# Designing a nanobody against PqqD

The target is pyrroloquinoline quinone biosynthesis protein PqqD from Methylacidiphilum caldifontis: MDVEMVNRVEIPDWICYERIDNEIIMVDPTTWQYYKLDNYGAVLWEKLVALKGDVKALKNWVFEHFEADPQQMGKDIDLFIQRLVENGILVKPEVEKNPSFQG

The starting nanobody, numbered sequentially along its chain rather than by an antibody scheme: QVQLVETGGGLVQAGGSLRLSCATSGFDISLYNTGWYRQAPGKERELVASIGFFGATDYADSVKGRFTISRDNAKNTISLEMNSLKPDDTAVYYCNITDFLFGDNVNWGQGTQVTVSS

A model of the two together, with the target as the first chain:
């Protein structure tokens, strides 16, 4: 299945997380669901938070700091984002603000 | 079930080289963080090298500059090239994978023995 490209995501205020060594532990306090980001995921998460959900900026930062195929790195980031959205850790922004209500 | 098979171990003199290989089946390793671990007798298992799903690598200080991890997504294999081996590198070597989001390792295999004689 093709991974959807996303330029921005929203980071819910209610996700509790803390870095412990090279990992990040996350808890959804409404469900008590627990998540653990291992070393590479923790780096991506912290950078995404610092970039305020700007996925394009995250990709550019990764391309500058890692030596690997840019197309593969972009796909890996899209998959990372998709998995976090599927688990409710990230939220996709709503569709364009001028919705077509006059059907 | 996911299976991991380590090969390439053996007996080698100090200063020598070995290449370990980890064959994986039942899944696509491009979606996982992968690594090589080792355990010497009487010691705890330790991470030796890791490679993330976007290709970033990390190494234990004791092996930096001597060991190289690589991944071939098309062949579903993870490799560890070990150069300038020292007796302290003697251990059973294991590969393992973790889901980057949940962090749990799969069941460990039997590993492959590396013995470095002085």
């Amino acid at each position: 299945m093709d991974v959807e490209m996303v330029n921005r995501v929203e980071i819910p205020d209610w996700i509790c997380y803390e870095r412990i060594d090279n990992e990040i532990i996350m808890v959804d306090p409404t469900t008590w669901q627990y998540y653990k980001l291992d070393n590479y995921g923790a780096v991506l998460w912290e950078k995404l938070v610092a970039l305020k959900g700007d996925v394009k900026a995250l990709k550019n930062w990764v391309f500058e700091h890692f030596e690997a195929d840019p197309q593969q790195m972009g796909k890996d980031i899209d998959l990372f984002i998709q998995r976090l959205v599927e688990n409710g850790i990230l939220v996709k922004p709503e569709v364009e603000k001028n919705p077509s209500f006059q059907g | 079930q996911v299976q991991l098979v380590e090969t390439g171990g053996g007996l080698v003199q100090a200063g020598g080289s070995l290449r370990l290989s980890c064959a994986t089946s039942g899944f696509d390793i491009s979606l996982y963080n992968t690594g090589w671990y080792r355990q010497a007798p009487g010691k705890e298992r330790e991470l030796v090298a890791s490679i993330g799903f976007f290709g970033a690598t990390d190494y234990a200080d004791s092996v930096k500059g001597r060991f190289t991890i690589s991944r071939d997504n098309a062949k579903n294999t993870i490799s560890l090239e070990m150069n300038s081996l020292k007796p302290d590198d003697t251990a059973v070597y294991y590969c393992n994978i973790t889901d980057f989001l949940f962090g749990d390792n799969v069941n460990w295999g039997q590993g492959t023995q590396v013995t470095v004689s002085s």

Every structure here is computed, and every statement about binding is inferred from those models, not measured.

## CDR2 and its neighbouring loops

What does A56->S/F102->W, in the nanobody's CDR2 and CDR3, do to the starting design?

Result: The variant is a poorer predicted binder. Neither it nor the starting design settles reliably on the target, so contacts cannot explain the difference. The starting design serves as the baseline.

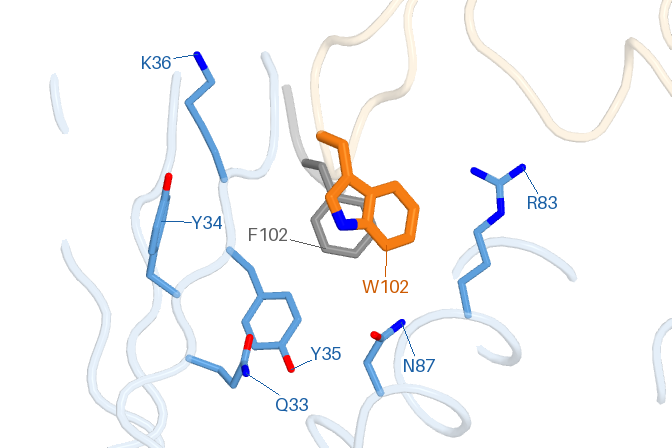
F102->W is shown near target Y35, R83 and N87, with the old side chain in gray, the new one in orange and target residues in blue. In every panel, a dashed line is a polar contact in that particular model; a bond that most other predictions lack is treated as absent in the text.

How does S50->T/F53->Y, both in CDR2, compare?

Result: Predicted binding is essentially unchanged, and the baseline stays. Where the baseline has no dependable placement, the variant sets Y53 against target Y40, with a hydrogen bond to the backbone of target G41. T50 makes no consistent contact.

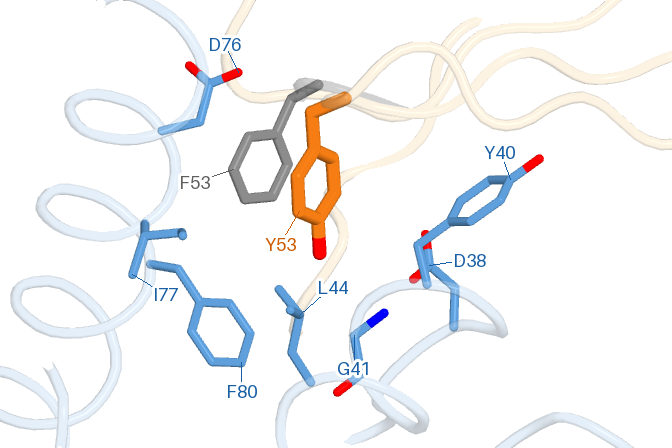
F53->Y is shown with target Y40, G41, L44 and F80.

What happens with L31->F/F53->M/D58->S, across CDR1 and CDR2?

Result: The combination is predicted to diminish binding and is dropped. It adds a ring, makes another side chain flexible and removes a charge, but the pose remains too uncertain to say which matters.

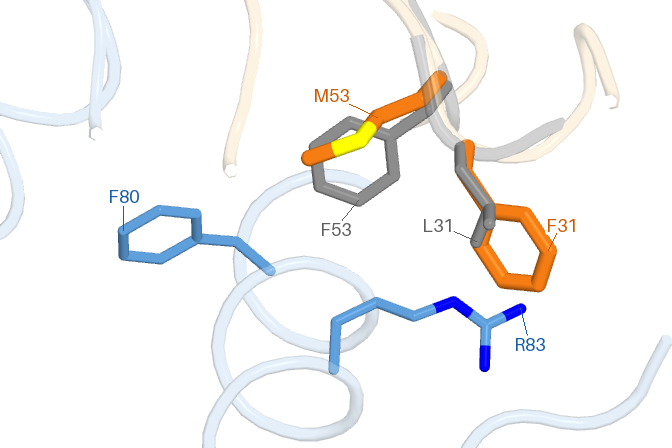
F53->M and L31->F are shown near target F80 and R83, with the old binder overlaid on the new pose.

What about I51->Y/F53->N in CDR2?

Result: This is a predicted loss. N53 replaces a hydrophobic ring with a small polar amide, while Y51 adds bulk. With no trustworthy pose before or after, the cause is unknown, and the baseline stands.

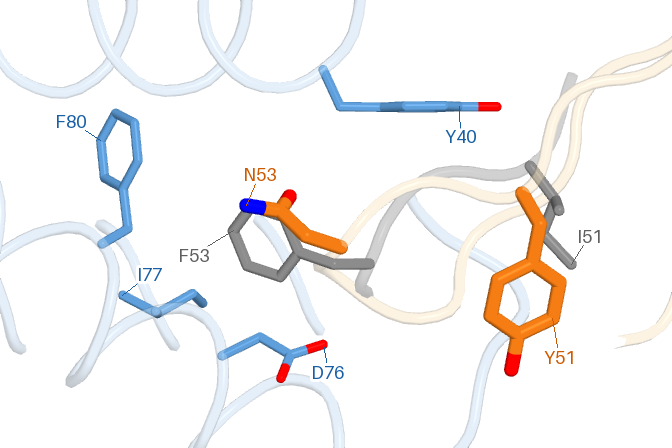
F53->N and I51->Y are shown with target Y40, D76, I77 and F80.

## CDR1 and CDR3

How does L31->E/F100->L/L101->V, in CDR1 and CDR3, fare?

Result: The variant is a far better predicted binder and becomes the baseline. A defined interface appears along a target helix: E31 rests against its L79, L100 against its D76 and L79, and V101 against its F80 and R83. The smaller CDR3 side chains may let the loop fit closer to this helix, though the effects of the mutations cannot be separated.

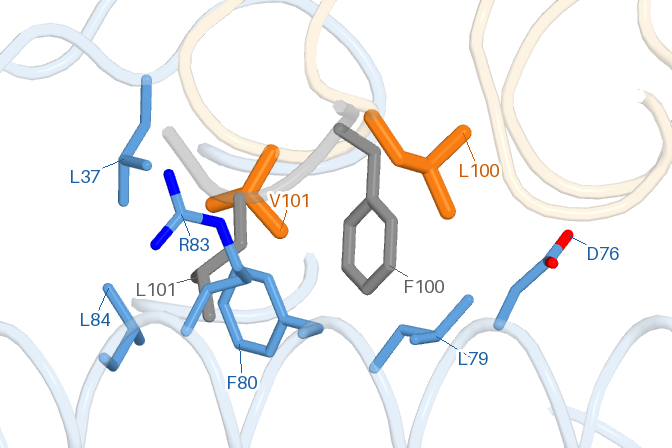
L101->V and F100->L are shown with target D76, L79, F80 and R83, with the old binder overlaid on the new pose.

What follows from F53->G/A56->G/D99->N, in CDR2 and CDR3?

Result: A large predicted loss follows, and the pose becomes unreliable. In the baseline, F53 covers target Y40, L44, D76 and F80, A56 touches target Y40, and D99 forms a salt bridge with target R83. Glycines remove that packing and loosen the backbone, while asparagine removes the charge. Any of these could contribute, and none is kept.

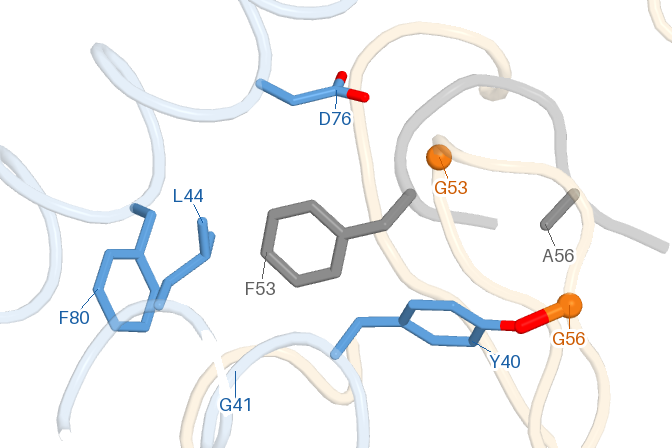
F53->G and A56->G are shown with target Y40, L44, D76 and F80.

How does D28->E/F102->L, in CDR1 and CDR3, affect the design?

Result: It is predicted to diminish binding sharply and is discarded. Baseline D28 pairs with target K75, and F102 lies among target Y35, L37, R83, L84, N87 and I89, where a strand meets a helix. The variant has no dependable pose. Leucine may fill that broad site poorly, or the longer glutamate may misplace its charge.

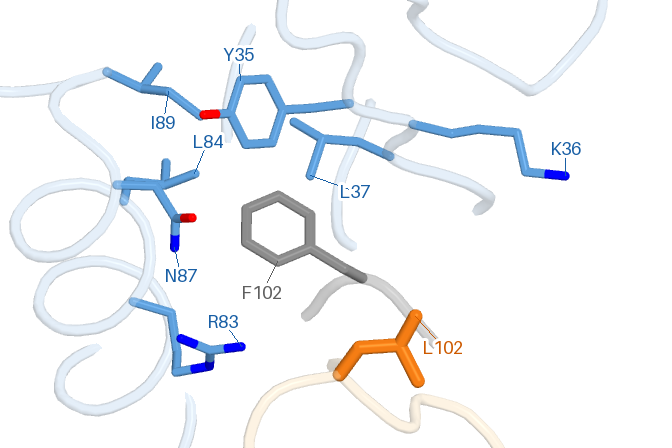
F102->L is shown with target Y35, L37, L84 and I89, with the variant overlaid on the earlier pose.

What is the effect of F53->L/D99->K/F102->L, in CDR2 and CDR3?

Result: This variant is a much poorer predicted binder, with no settled placement, so the baseline holds. K99 puts a positive charge where aspartate paired with target R83, plausibly turning attraction into repulsion. The rings at 53 and 102 go too, so charge alone cannot be blamed.

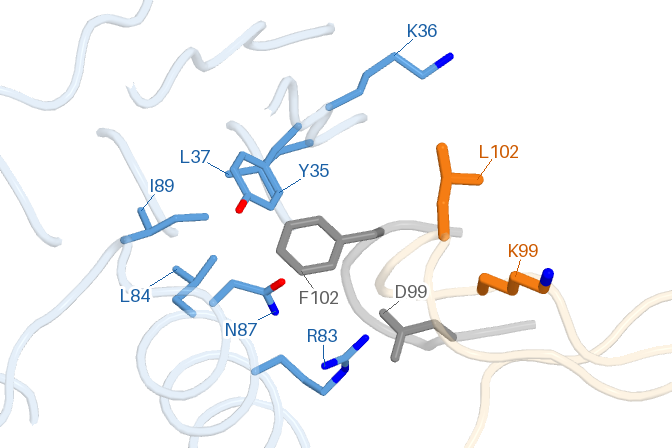
F102->L and D99->K are shown with target Y35, L37, R83 and N87, with the variant overlaid on the earlier pose.

## Across the three binding loops

Where does A56->I/D58->E, in CDR2, leave the design?

Result: The pair is predicted to boost binding and enters the baseline. I56 meets target Y40, as alanine did, and its larger hydrophobic surface may cover the ring better. Position 58 has no persistent target contact with either acid. The contacts thus point toward I56, but it is not tested alone.

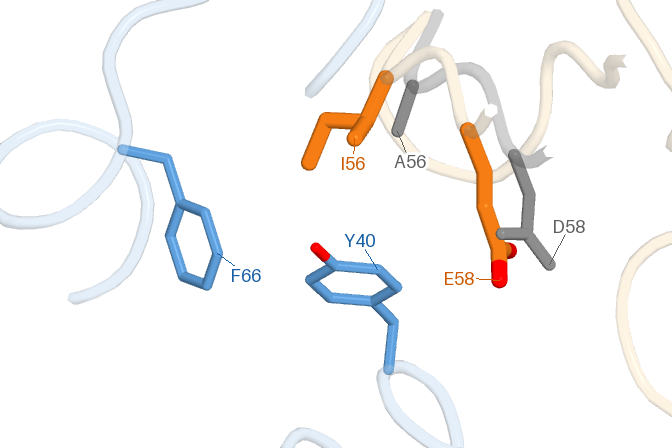
A56->I and D58->E are shown with target Y40 and F66.

What comes of S30->P/F54->Y/L100->Y, one mutation in each CDR?

Result: The predicted loss is large, and the variant, which cannot be placed reliably, is dropped. Baseline S30 hydrogen-bonds to target Q72 and K75, but proline has neither a hydroxyl nor a backbone NH. F54 occupies a mostly hydrophobic pocket of target L44, V62, F66, M73, D76 and I77, where an added hydroxyl may be hard to bury. Y100 could also crowd target D76 and L79, which leucine touches.

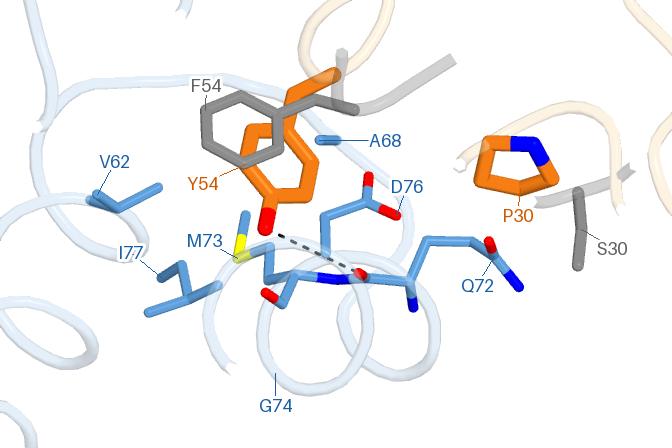
F54->Y and S30->P are shown with target V62, Q72, M73 and I77.

How does the nanobody respond to D28->E/S30->R/F102->L, in CDR1 and CDR3?

Result: Predicted binding falls steeply, leaving the baseline in place. E28 loses the salt bridge to target K75, and R30 only grazes target Q72, D76 and L79 in place of serine's hydrogen bonds. L102 retains just target Y35 from phenylalanine's wide patch. E31 also leaves target K75, and L100 leaves target D76 and L79. New contacts from N33 to target D38 and from V101 to target L84 apparently do not compensate.

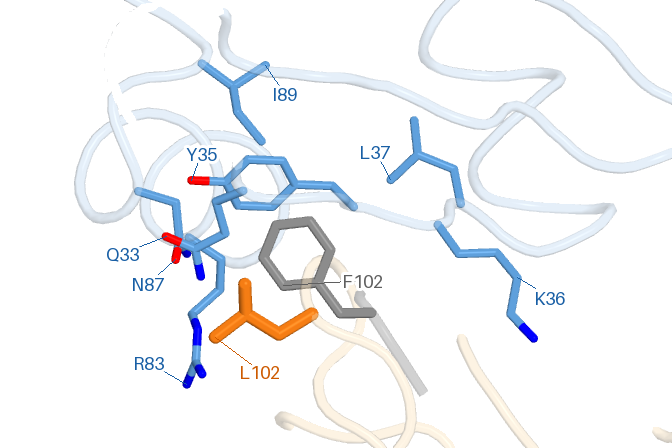
F102->L is shown with target Y35, L37, N87 and I89.

What does V101->L/F102->V do in CDR3?

Result: It gives a far poorer predicted binder with an uncertain pose, and is not kept. L101 restores the starting residue where valine fits against target F80 and R83. V102 is probably too short to span target Y35, L37, L84, N87 and I89. Each variant that shrinks F102 shows a large predicted loss, although always alongside other mutations.

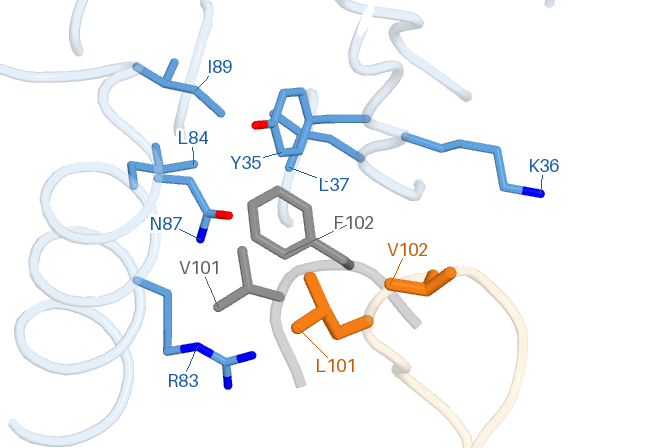
V101->L and F102->V are shown with target Y35, L37, R83 and L84, with the variant overlaid on the earlier pose.

## The CDR2 turn and the surrounding interface

How does G52->V/F53->L/F54->L, in CDR2, compare with the baseline?

Result: This is a predicted gain, and all three mutations carry forward. G52 only brushed target D76, whereas V52 lies against target Y40. L53 keeps target Y40, L44 and D76 but gives up F80. L54 keeps target L44, V62, F66 and M73 and its backbone hydrogen bond to D76, while losing packing with D76 and I77.

E31 loses its contact with target K75, but G55 gains a backbone hydrogen bond to target D76. The smaller side chains may let the turn seat better, even as they touch less of the target.

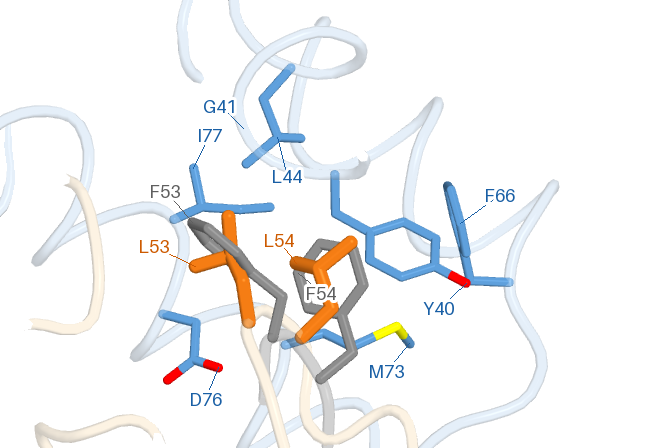
F54->L and F53->L are shown with target Y40, L44, F66, M73 and D76.

What happens with S30->Q/L53->K/V101->E, spread over all three CDRs?

Result: The set is predicted to diminish binding greatly and is left behind. No reliable pose remains. K53 and E101 bring charges to spots where hydrophobic residues covered target Y40, L44 and F80, and burying them is probably costly despite target D76 and R83 nearby. Q30 may also be too long to reproduce serine's bond to target K75.

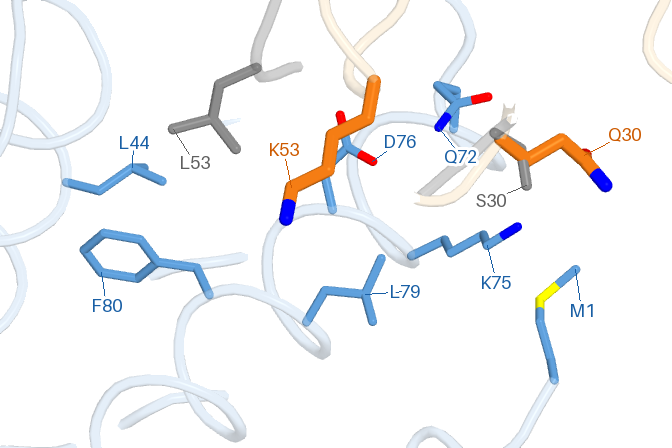
L53->K and S30->Q are shown with target L44, Q72, K75 and D76, with the variant overlaid on the earlier pose.

What about V52->I/L53->W/L54->N in CDR2?

Result: The outcome is a large predicted loss with no well-defined placement, so the baseline stays. N54 offers a polar amide to the hydrophobic pocket that leucine filled. I52 and W53 both add bulk where their predecessors met target Y40. Poor burial and crowding are each plausible causes.

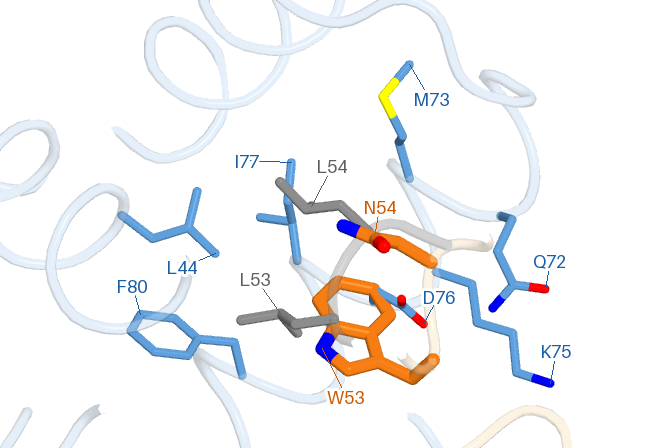
L54->N and L53->W are shown with target L44, M73, D76 and F80, with the variant overlaid on the earlier pose.

How does L54->F/V101->I, in CDR2 and CDR3, turn out?

Result: The variant is a poorer predicted binder and is not adopted. F54 regains packing with target D76 and I77, and I101 touches target F80 and R83 just as valine did. However, G55 loses its hydrogen bond to target D76, and L100 loses target L79. The extra bulk may shift neighbouring residues out of position.

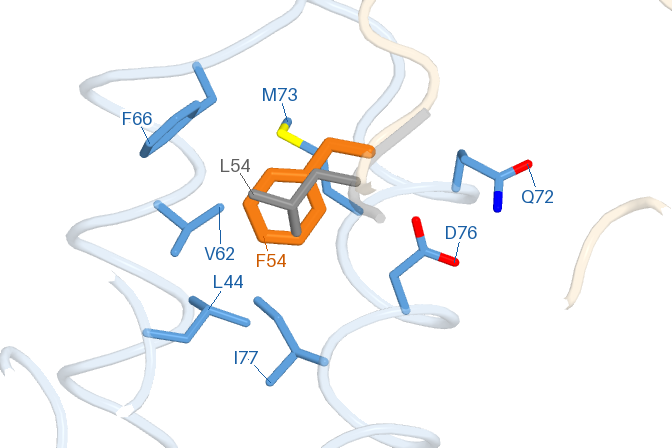
L54->F is shown with target L44, V62, F66, M73, D76 and I77.

What is the effect of V52->Y/D99->N/F102->W, in CDR2 and CDR3?

Result: These mutations are predicted to diminish binding, and the baseline is retained. Y52 still meets target Y40, and E58 gains packing and a hydrogen bond there. W102 occupies much the same site as phenylalanine, trading target N87 for R83. But N99 loses the salt bridge to target R83, and G55 loses its bond to target D76. Those polar losses may outweigh the additions.

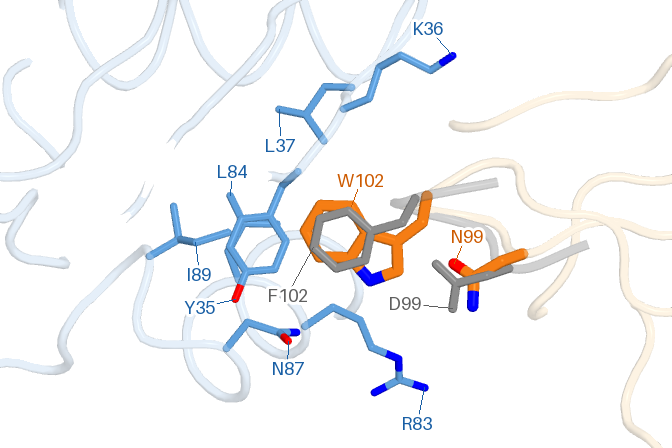
F102->W and D99->N are shown with target Y35, L37, R83, L84 and I89.

What does S30->Y/E31->W/I56->Y, in CDR1 and CDR2, bring?

Result: It brings a predicted loss and is not carried forward. W31 extends from target L79 to M1, V3 and K75. Y56 keeps isoleucine's contacts with target Y40 and F66, adding A68 and a hydrogen bond to the backbone of E67. Y30 lies against target K75 and bonds to it through the backbone, but serine's bond to target Q72 disappears, as does the one from G55 to target D76. Wider coverage seems not to repay the disturbed hydrogen bonding.

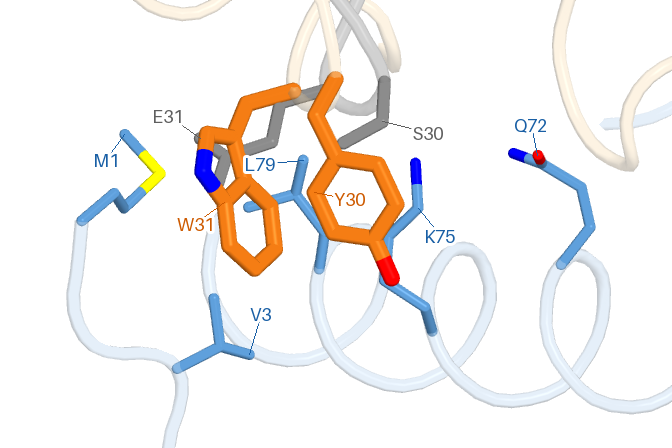
E31->W and S30->Y are shown with target M1, V3, Q72, K75 and L79.

## What PqqD wants from a binder

The best design carries L31->E/G52->V/F53->L/F54->L/A56->I/D58->E/F100->L/L101->V. It is a far better predicted binder than the start, with a confidently modelled interface.

Its sequence is: QVQLVETGGGLVQAGGSLRLSCATSGFDISEYNTGWYRQAPGKERELVASIVLLGITEYADSVKGRFTISRDNAKNTISLEMNSLKPDDTAVYYCNITDLVFGDNVNWGQGTQVTVSS

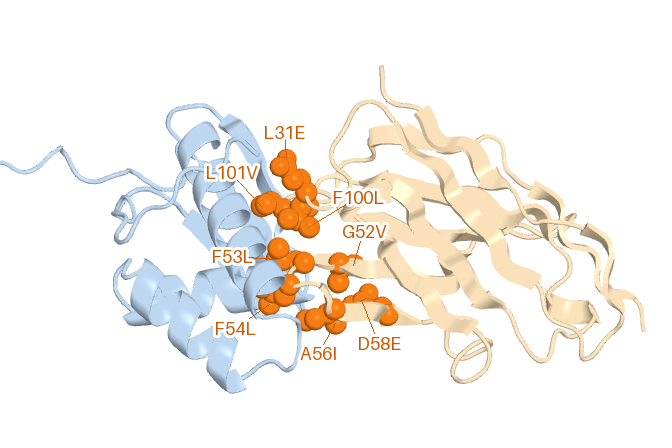
The whole final complex is shown with the target in pale blue, the binder in pale orange and side chains that differ from the start as orange spheres.

The predictions favor medium-sized hydrophobic side chains in CDR2: V52, L53 and I56 around target Y40, and L54 in the pocket formed by target L44, V62, F66 and M73. In CDR3 they favor L100 and V101 along the helix bearing target L79, F80 and R83, followed by the aromatic F102 reaching target Y35, L37, L84, N87 and I89.

The favored polar anchors are short: D28 paired with target K75, D99 paired with target R83, and S30 bonded to target Q72 and K75. The backbones of L54 and G55 both bond to target D76, while E31 rests against target L79.

The models argue against shrinking F102, removing the negative charge at 99, putting charges at 53 or 101, placing a polar group at 54, and adding bulk at the expense of the anchoring hydrogen bonds. Because every variant combines mutations, these preferences are inferences from patterns rather than isolated effects.